Editing an antibody Fv against Cas2

The starting design was an antibody Fv of 233 residues, set against a largely helical face of the bacterial CRISPR-associated endoribonuclease Cas2.

Target sequence: MWVFVMFDLPVGTKKERKMATTFRNDLLDLGFEMSQFSVYQKYCPSTEKAEAVGDQIQLRLPPGGKVDILTVTDRQFGNMRRFYAQKVSEENDGRPKQLQLF

Starting design: VH: QVQLVQSGAEVKKPGASVKVSCKASGYDFADYIMNWVRQAPGQGLEWMGWINIGRSTTNYAQKVQGRVTMTADTSTSTAYMDLRSLRSDDTAVYYCARLDPFSPHLGMDVWGQGTTVTVSS VL: DIVMTQTPLSLSVTPGQPASISCKSSQSLVDSNGNSYLYWYLQKPGQPPQLLIYKASNRFSGVPDRFSGSGSGTDFTLKISRVEAEDVGIYYCMQAFRTPFTFGQGTKVEIK

The predicted pose of the binder on its target:
């Protein structure tokens, strides 16, 4: 299963910026990787592990903003449609598929 | 000085409700999670749930889901646990315990003194 | 729910001698980064519980160094290198890996 965390956190004050940075670091410490700005993803081998990681995120939520947690199956994740733009110079050299990560 | 002071003992009949208060001082109340843990006479500890005070969001143990409501009043720095449809097996000491979601420990580091709730027919 | 099992349930110790308490979980408490969400609390007579050990092996602030925690995954141990009179009470392990958070049955430590 894949767990996605998507958030929009306030950053107007020094305290809010510190809390937002702490939350991002907490996601990395929980084994998430950044998919794109404010979107993090983690593979979980079971429903129990996905639920446990959701509880750990809920425990660490900052007091403001919005945080969404979405769990999808491996099939749904594998069927994700990905569209990206490459820099013209990089695209023209025929790079291997693995350089076109998300 | 960080402190959690709970309301006094309660004696209730089956089917009634009880609301235990937990007044916090010495820290930024809205930045913390408040846990509620109970202990039946001669028994171990049982976690009931938490409230994330700044978000007003809750997580309840399934055993008490539907009978418990956890709330907080940031203007008075007071957390509340309301348990409804009381049964004799709800007789326990009820503790509030804070948790700092930004700490490296993520443990319940400060506890209230406990509130004894007795449910008798 | 994750079941936490403590052994022994009661322990009588000569002052100055070591004590050891075992805690086993029905499921692994370790995350992908190696953190074990296992906690030890002490409830002294007539007092609320107090945090001793967090994340299996870390002493909480102000806890004497005679207390140590070890273990990972499902098997955990609390050791007291030299039991003192102030260590009397009931020791609880608790998992905070998944809700509901669950406690062991408790281990009563007494001085004989």
């Amino acid at each position: 299963m894949w767990v996605f965390v998507m958030f929009d956190l306030p950053v107007g004050t020094k305290k809010e910026r510190k809390m937002a940075t702490t939350f991002r670091n907490d996601l990395l410490d929980l084994g998430f990787e950044m998919s794109q700005f404010s979107v993090y993803q983690k593979y979980c081998p079971s429903t129990e592990k996905a639920e446990a990681v959701g509880d750990q995120i809920q425990l660490r939520l900052p007091p403001g903003g919005k945080v969404d947690i979405l769990t999808v199956t491996d099939r749904q994740f594998g069927n994700m449609r990905r569209f990206y733009a490459q820099k013209v110079s990089e695209e023209n050299d025929g790079r291997p598929k693995q350089l076109q990560l998300f | 000085q960080v402190q959690l002071v709970q309301s006094g003992a309660e004696v209730k009949k089956p089917g009634a409700s009880v609301k235990v208060s937990c007044k916090a001082s010495g820290y930024d109340f809205a930045d913390y999670i408040m846990n509620w843990v109970r202990q039946a006479p001669g028994q171990g500890l049982e976690w009931m749930g938490w409230i994330n005070i700044g978000r007003s969001t809750t997580n309840y143990a399934q055993k008490v889901q539907g009978r418990v409501t956890m709330t907080a009043d940031t203007s008075t720095s007071t957390a509340y646990m309301d348990l409804r449809s009381l049964r004799s097996d709800d007789t326990a000491v009820y503790y509030c315990a804070r948790l700092d979601p930004f700490s490296p420990h993520l443990g319940m580091d400060v506890w209230g003194q406990g509130t004894t709730v007795t449910v008798s027919s | 729910d994750i079941v936490m099992t403590q052994t022994p349930l009661s322990l009588s110790v000569t002052p100055g001698q070591p004590a050891s308490i075992s805690c086993k979980s029905s499921q692994s408490l370790v995350d992908s980064n190696g953190n074990s969400y296992l906690y030890w609390y002490l409830q002294k007579p007539g007092q609320p519980p107090q945090l001793l050990i967090y994340k299996a092996s870390n002493r909480f602030s102000g806890v004497p160094d005679r207390f140590s925690g070890s273990g990972s995954g499902t098997d955990f141990t609390l050791k007291i290198s030299r039991v003192e009179a102030e260590d009397v009470g009931i020791y609880y392990c608790m998992q905070a890996f998944r809700t509901p958070f669950t406690f062991g049955q408790g281990t009563k430590v007494e001085i004989k």

All structures and binding outcomes here were computed, and none was measured in an assay. Numbering runs sequentially along each chain and follows no antibody scheme. Binder residues are marked heavy or light, and all others belong to the target.

Heavy I33, heavy W50, heavy L99 and heavy L106 gathered around the target's L59, while heavy R55 reached the loop from L61 to G65. Heavy D31 paired with K15, and heavy F102 lay against M19 and T22. CDR-L3 followed the helix bearing E51, A52, D55 and Q56, and CDR-L1 met D29, K42 and R60.

Under the first edit, heavy P101L, predicted affinity for the target fell sharply. This CDR-H3 proline had only grazed D26, L59 and R60, and the mutant could not be placed reliably on the target, so there were no new contacts to read. Proline restricts the backbone, and its job here may have been to hold the loop in shape. The proline stayed.

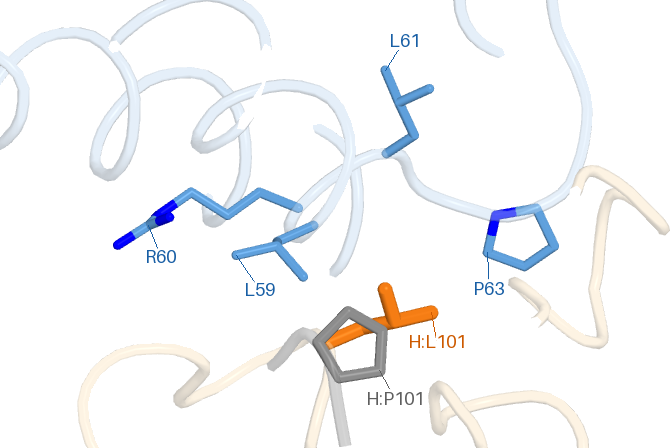
Heavy P101L near L59, R60, L61 and P63, with the old side chain in gray, the new one in orange and target residues in blue. In every panel, a dashed line is a polar contact in that particular model; a bond that most other predictions lack is treated as absent in the text.

The heavy R55K mutant was predicted to bind about as tightly as the starting design. Like the arginine, the lysine lay along L61, P62 and P63 and hydrogen-bonded to the backbone of P62, G64 and G65. Both side chains are long, flexible and positively charged, which suits exposed backbone carbonyls and may explain why either served. The edit was not kept.

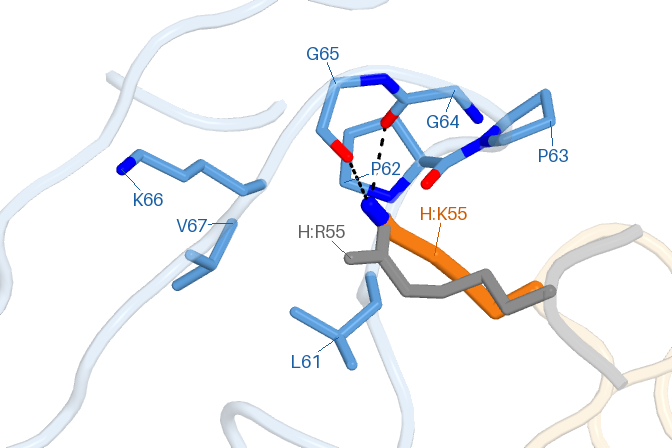
Heavy R55K beside the target stretch from L61 to V67.

According to the structural model, light D31E greatly increased binding to the target. The aspartate in CDR-L1 had scarcely reached D29 and L30. Glutamate, one methylene longer, rested against L30 and formed a salt bridge with K42. Nearby, light S32 gained a hydrogen bond to the L30 backbone, and light N33 moved its bond from the backbone of D29 to the side chain. The same charge with more reach apparently seated the loop better. This mutant became the best design so far.

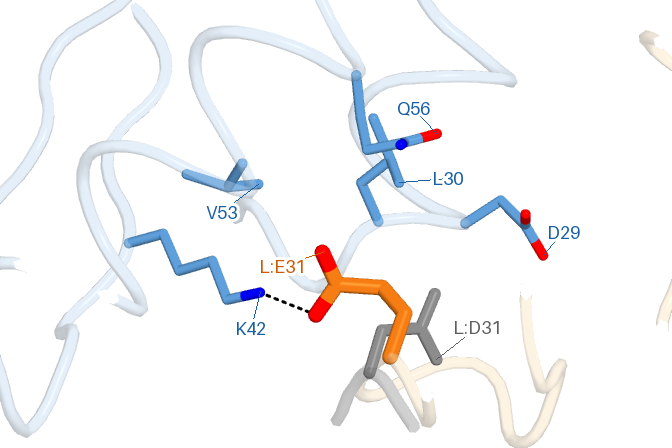
Light D31E with D29, L30, K42, V53 and Q56.

Modelling heavy A30Y suggested essentially unchanged binding. The alanine in CDR-H1 had been just within reach of P63, and the tyrosine packed against it. Aromatic rings often sit well on proline, but this contact brought no clear benefit, and the alanine remained.

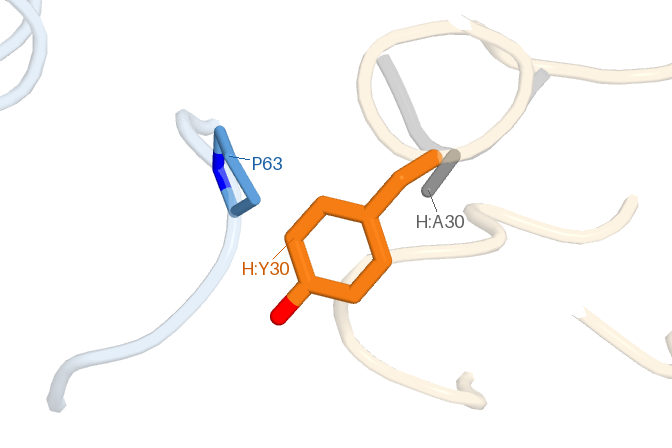
Heavy A30Y next to P63.

Light E31W was expected to leave the binder holding the target less tightly. Tryptophan touched L30, A52, V53 and Q56 and hydrogen-bonded to the L30 backbone. However, the glutamate's salt bridge to K42 disappeared, as did the bond from light S32 to that lysine. Broader packing seemingly could not make up for the lost polar contacts, so the glutamate stayed.

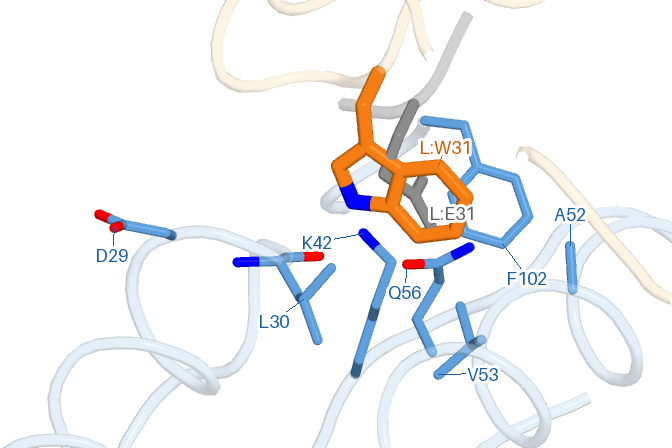
Light E31W among target residues including D29, L30, K42, A52, V53 and Q56.

Under heavy I33L + light S32R, computed affinity went down. In CDR-H1, leucine contacted L59 as isoleucine had. In CDR-L1, the serine had hydrogen-bonded to K42 and the L30 backbone, whereas arginine only brushed K42 and Y43, and light N33 lost its bond to D29. A long positive side chain beside a lysine is a plausible cause, but neither edit was tried alone, so the blame could not be assigned. Both were dropped.

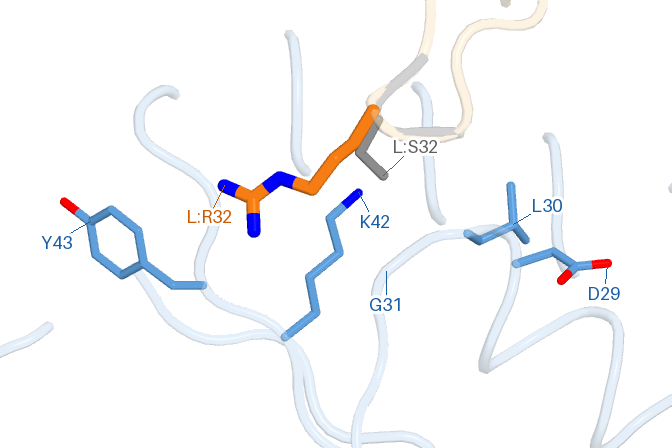
Light S32R with D29, L30, G31, K42 and Y43.

The light Y37H mutant was predicted to bind about as tightly as the best design so far. The CDR-L1 tyrosine had hydrogen-bonded to R60, while the smaller histidine bonded to Q56 and leaned on it. Heavy L106 also came into contact with R60. This looked like an even exchange of polar partners, and the edit was not carried forward.

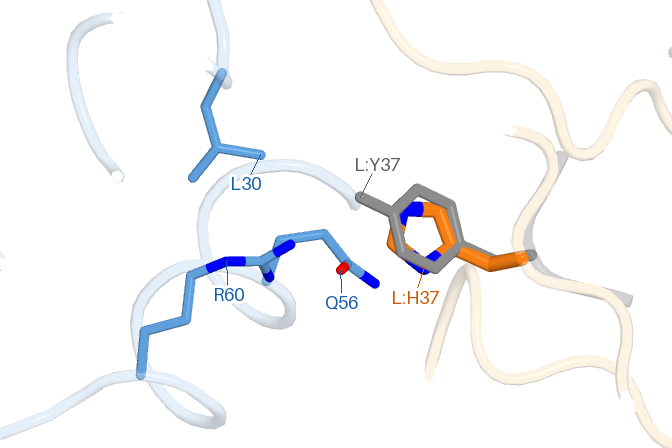
Light Y37H near L30, Q56 and R60.

In the model, heavy I33E decreased binding severely. Isoleucine had been part of the nonpolar cluster around L59, and with glutamate no trustworthy bound arrangement emerged. Taking a charge out of water is costly when its neighbour is a leucine, which is a likely explanation. The isoleucine was retained.

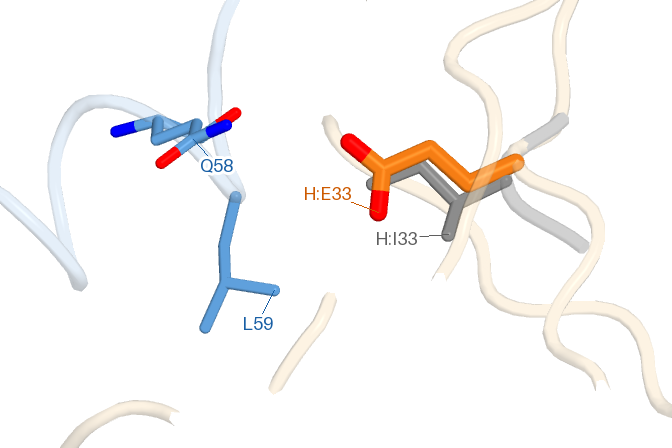
Heavy I33E beside Q58 and L59.

Modelling heavy R55W suggested far poorer binding. Tryptophan spread over L61, P62 and the stretch from G64 to V67. It kept the hydrogen bond to the P62 backbone but lost those to G64 and G65. Elsewhere, heavy W50 left L59, heavy N59 lost its bond to Q58, and heavy F102 left T22. Since lysine had been tolerated, this target loop seemed to prefer a flexible, charged donor to a rigid ring. The arginine stayed.

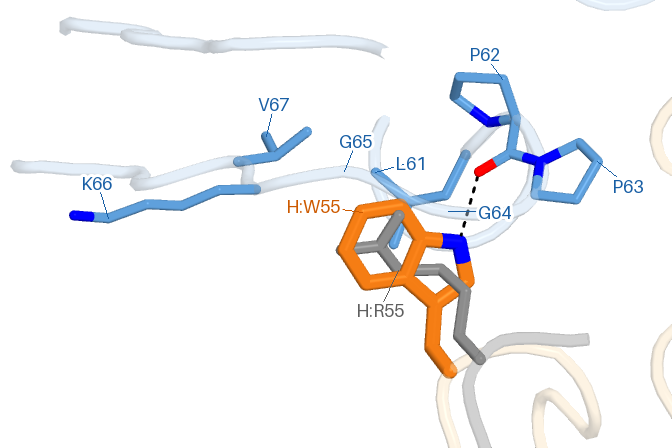
Heavy R55W along the target segment from L61 to V67.

Light A96W was expected to leave the binder holding the target about as tightly as before. This CDR-L3 position bonded to Q56 through its backbone, and that bond survived the change of side chain. Tryptophan reached L59, but heavy L99 lost its own contact there, so one nonpolar partner may simply have replaced another. The edit was set aside.

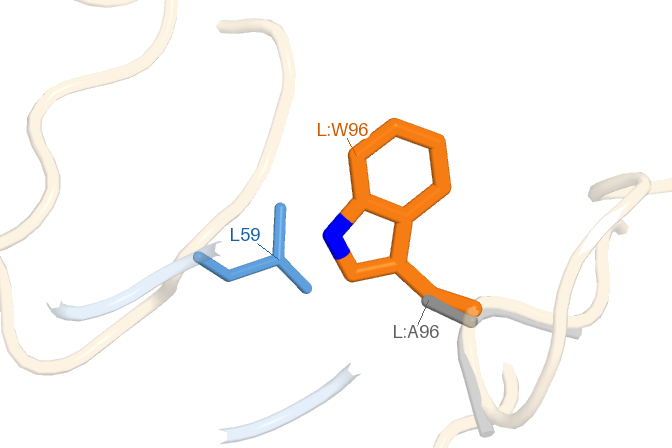
Light A96W next to L59.

Under light Y37K, predicted affinity held roughly steady. Lysine exchanged the tyrosine's bond to R60 for one to Q56 and placed its positive charge near R60. Light E31 left L30 and K42 and formed a salt bridge with R60, perhaps offsetting the repulsion. The K42 salt bridge thus appeared replaceable when the glutamate had another partner. This mutant was not kept.

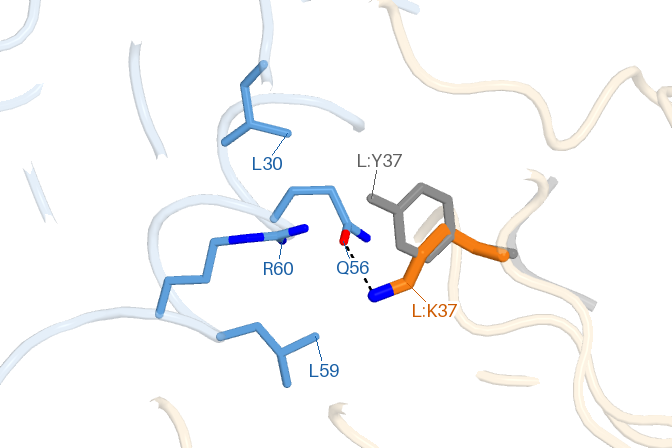
Light Y37K with L30, Q56, L59 and R60.

The heavy P101S mutant was computed to bind less tightly than the best design so far. In that design the proline rested on R60, whereas serine only skimmed L59 and R60. Contacts shifted along CDR-H3: heavy P104 gained L59 and R60, while heavy L99 lost L59 and heavy F102 lost P62. Both a nonpolar and a small polar replacement had now fared worse, supporting a shaping role for the proline, which remained.

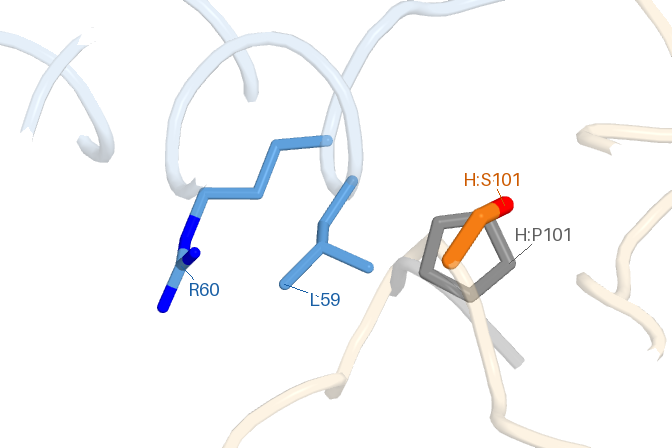
Heavy P101S near L59 and R60.

According to the structural model, heavy N52W + heavy R55W greatly decreased binding. The CDR-H2 asparagine had bonded to the L61 backbone, and its replacement bonded to the backbone of Q58 and L59 while touching L61. Heavy W55 covered much of the target loop and bonded to the backbone of L61 and P62, but again lacked the bonds to G64 and G65. Heavy R55W alone had already caused a large predicted loss, so the second tryptophan could only be said not to rescue it. Neither was kept.

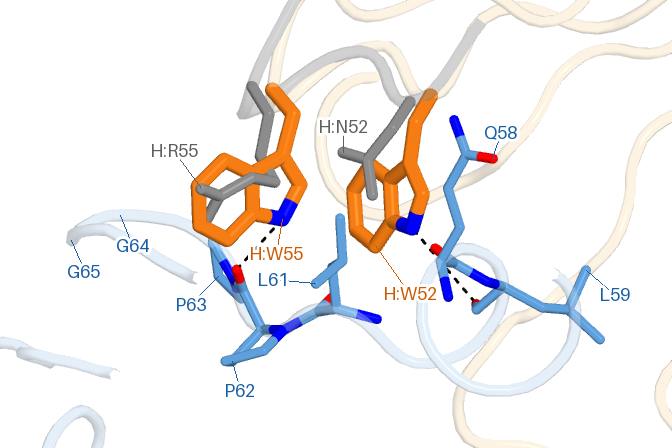
Heavy N52W + heavy R55W with Q58, L59 and the loop from L61 to G65.

Modelling light Y37Q + light A96N suggested better binding. Glutamine gave up the tyrosine's bond to R60 to bond with and lie against Q56. Asparagine preserved the backbone bond to Q56 and added contact with L59. Around them, heavy L106 gained R60, heavy W50 lost L59, and light E31 touched Q56 while losing its bridge to K42. Modest-sized amides may fit well together here, but earlier single edits had made similar contacts without benefit, so the contacts did not fully explain the gain. Neither edit could be credited alone, and both went forward in the new best design so far.

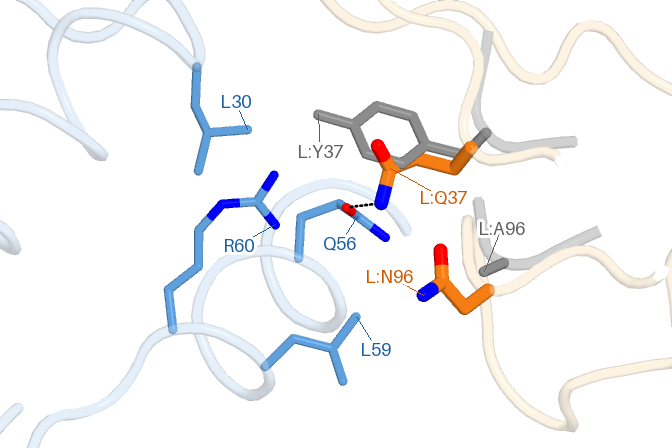
Light Y37Q + light A96N with L30, Q56, L59 and R60.

Heavy W50Y + heavy G54F was expected to loosen the binder's hold. Within CDR-H2, tyrosine touched Q58 and L59 where tryptophan had touched Q58, and phenylalanine covered P62 and P63 where glycine had hardly met P63. Meanwhile, heavy D28 lost a salt bridge to K15, heavy R55 lost its packing against P63, and heavy P101 left R60. The new packing may have displaced more useful contacts, though the two edits' effects could not be separated. Both were discarded.

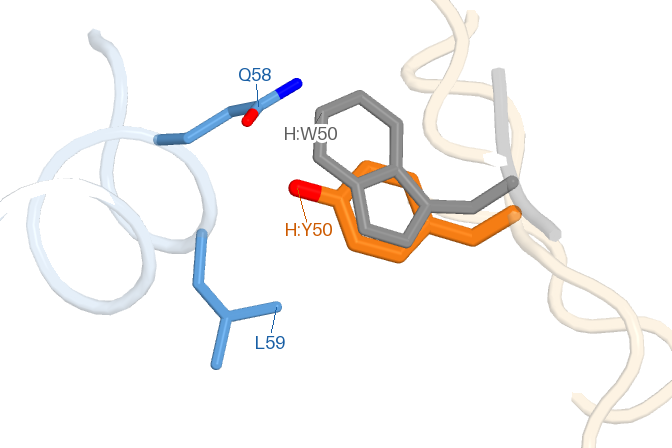
Heavy W50Y beside Q58 and L59.

Under light T99I, predicted affinity went up. The CDR-L3 threonine had packed against D55 and bonded to it through both backbone and side chain. Isoleucine lost the hydroxyl's bond, kept the rest and extended to Q58, while heavy W50 and heavy L106 regained L59. Both residues branch at the beta carbon, so isoleucine plausibly added nonpolar surface without upsetting the backbone. The edit was kept.

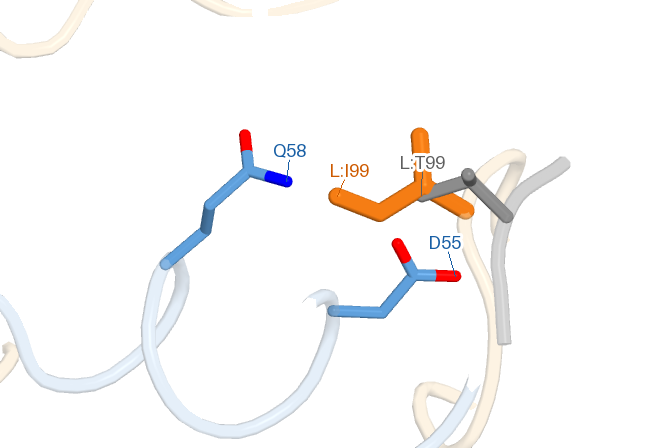
Light T99I with D55 and Q58.

That mutant was the best overall. It carried light D31E + light Y37Q + light A96N + light T99I with an unchanged heavy chain, had a confidently modelled interface, and was predicted to bind far better than the start.

Final design: VH: QVQLVQSGAEVKKPGASVKVSCKASGYDFADYIMNWVRQAPGQGLEWMGWINIGRSTTNYAQKVQGRVTMTADTSTSTAYMDLRSLRSDDTAVYYCARLDPFSPHLGMDVWGQGTTVTVSS VL: DIVMTQTPLSLSVTPGQPASISCKSSQSLVESNGNSQLYWYLQKPGQPPQLLIYKASNRFSGVPDRFSGSGSGTDFTLKISRVEAEDVGIYYCMQNFRIPFTFGQGTKVEIK

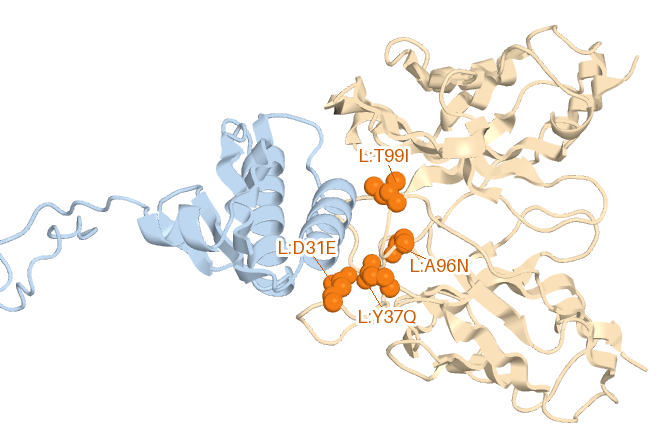
The whole final complex, with the target in pale blue, the binder in pale orange and side chains that differ from the start as orange spheres.

On the heavy chain, the predictions favored nonpolar surroundings for L59, supplied in the final design by heavy W50, heavy L99 and heavy L106. They also favored isoleucine at heavy 33, proline at heavy 101, and arginine or lysine at heavy 55 to meet the backbone of P62, G64 and G65. Heavy D28 and heavy D31 paired with K15, and heavy F102 covered M19 and T22, although these positions were never varied.

On the light chain, they favored glutamate at light 31, long enough to reach K42 or R60, the combination of light Q37 and light N96 around Q56 and L59, and isoleucine at light 99 against D55 and Q58. Light S32 supplied short polar contacts to L30 and K42, and the unvaried light R98 paired with E51 and D55. The predictions argued against a negative charge at heavy 33, tryptophan at heavy 55 or light 31, and loss of the heavy 101 proline. Nowhere did adding a large aromatic side chain improve predicted binding, even when it touched more of the target.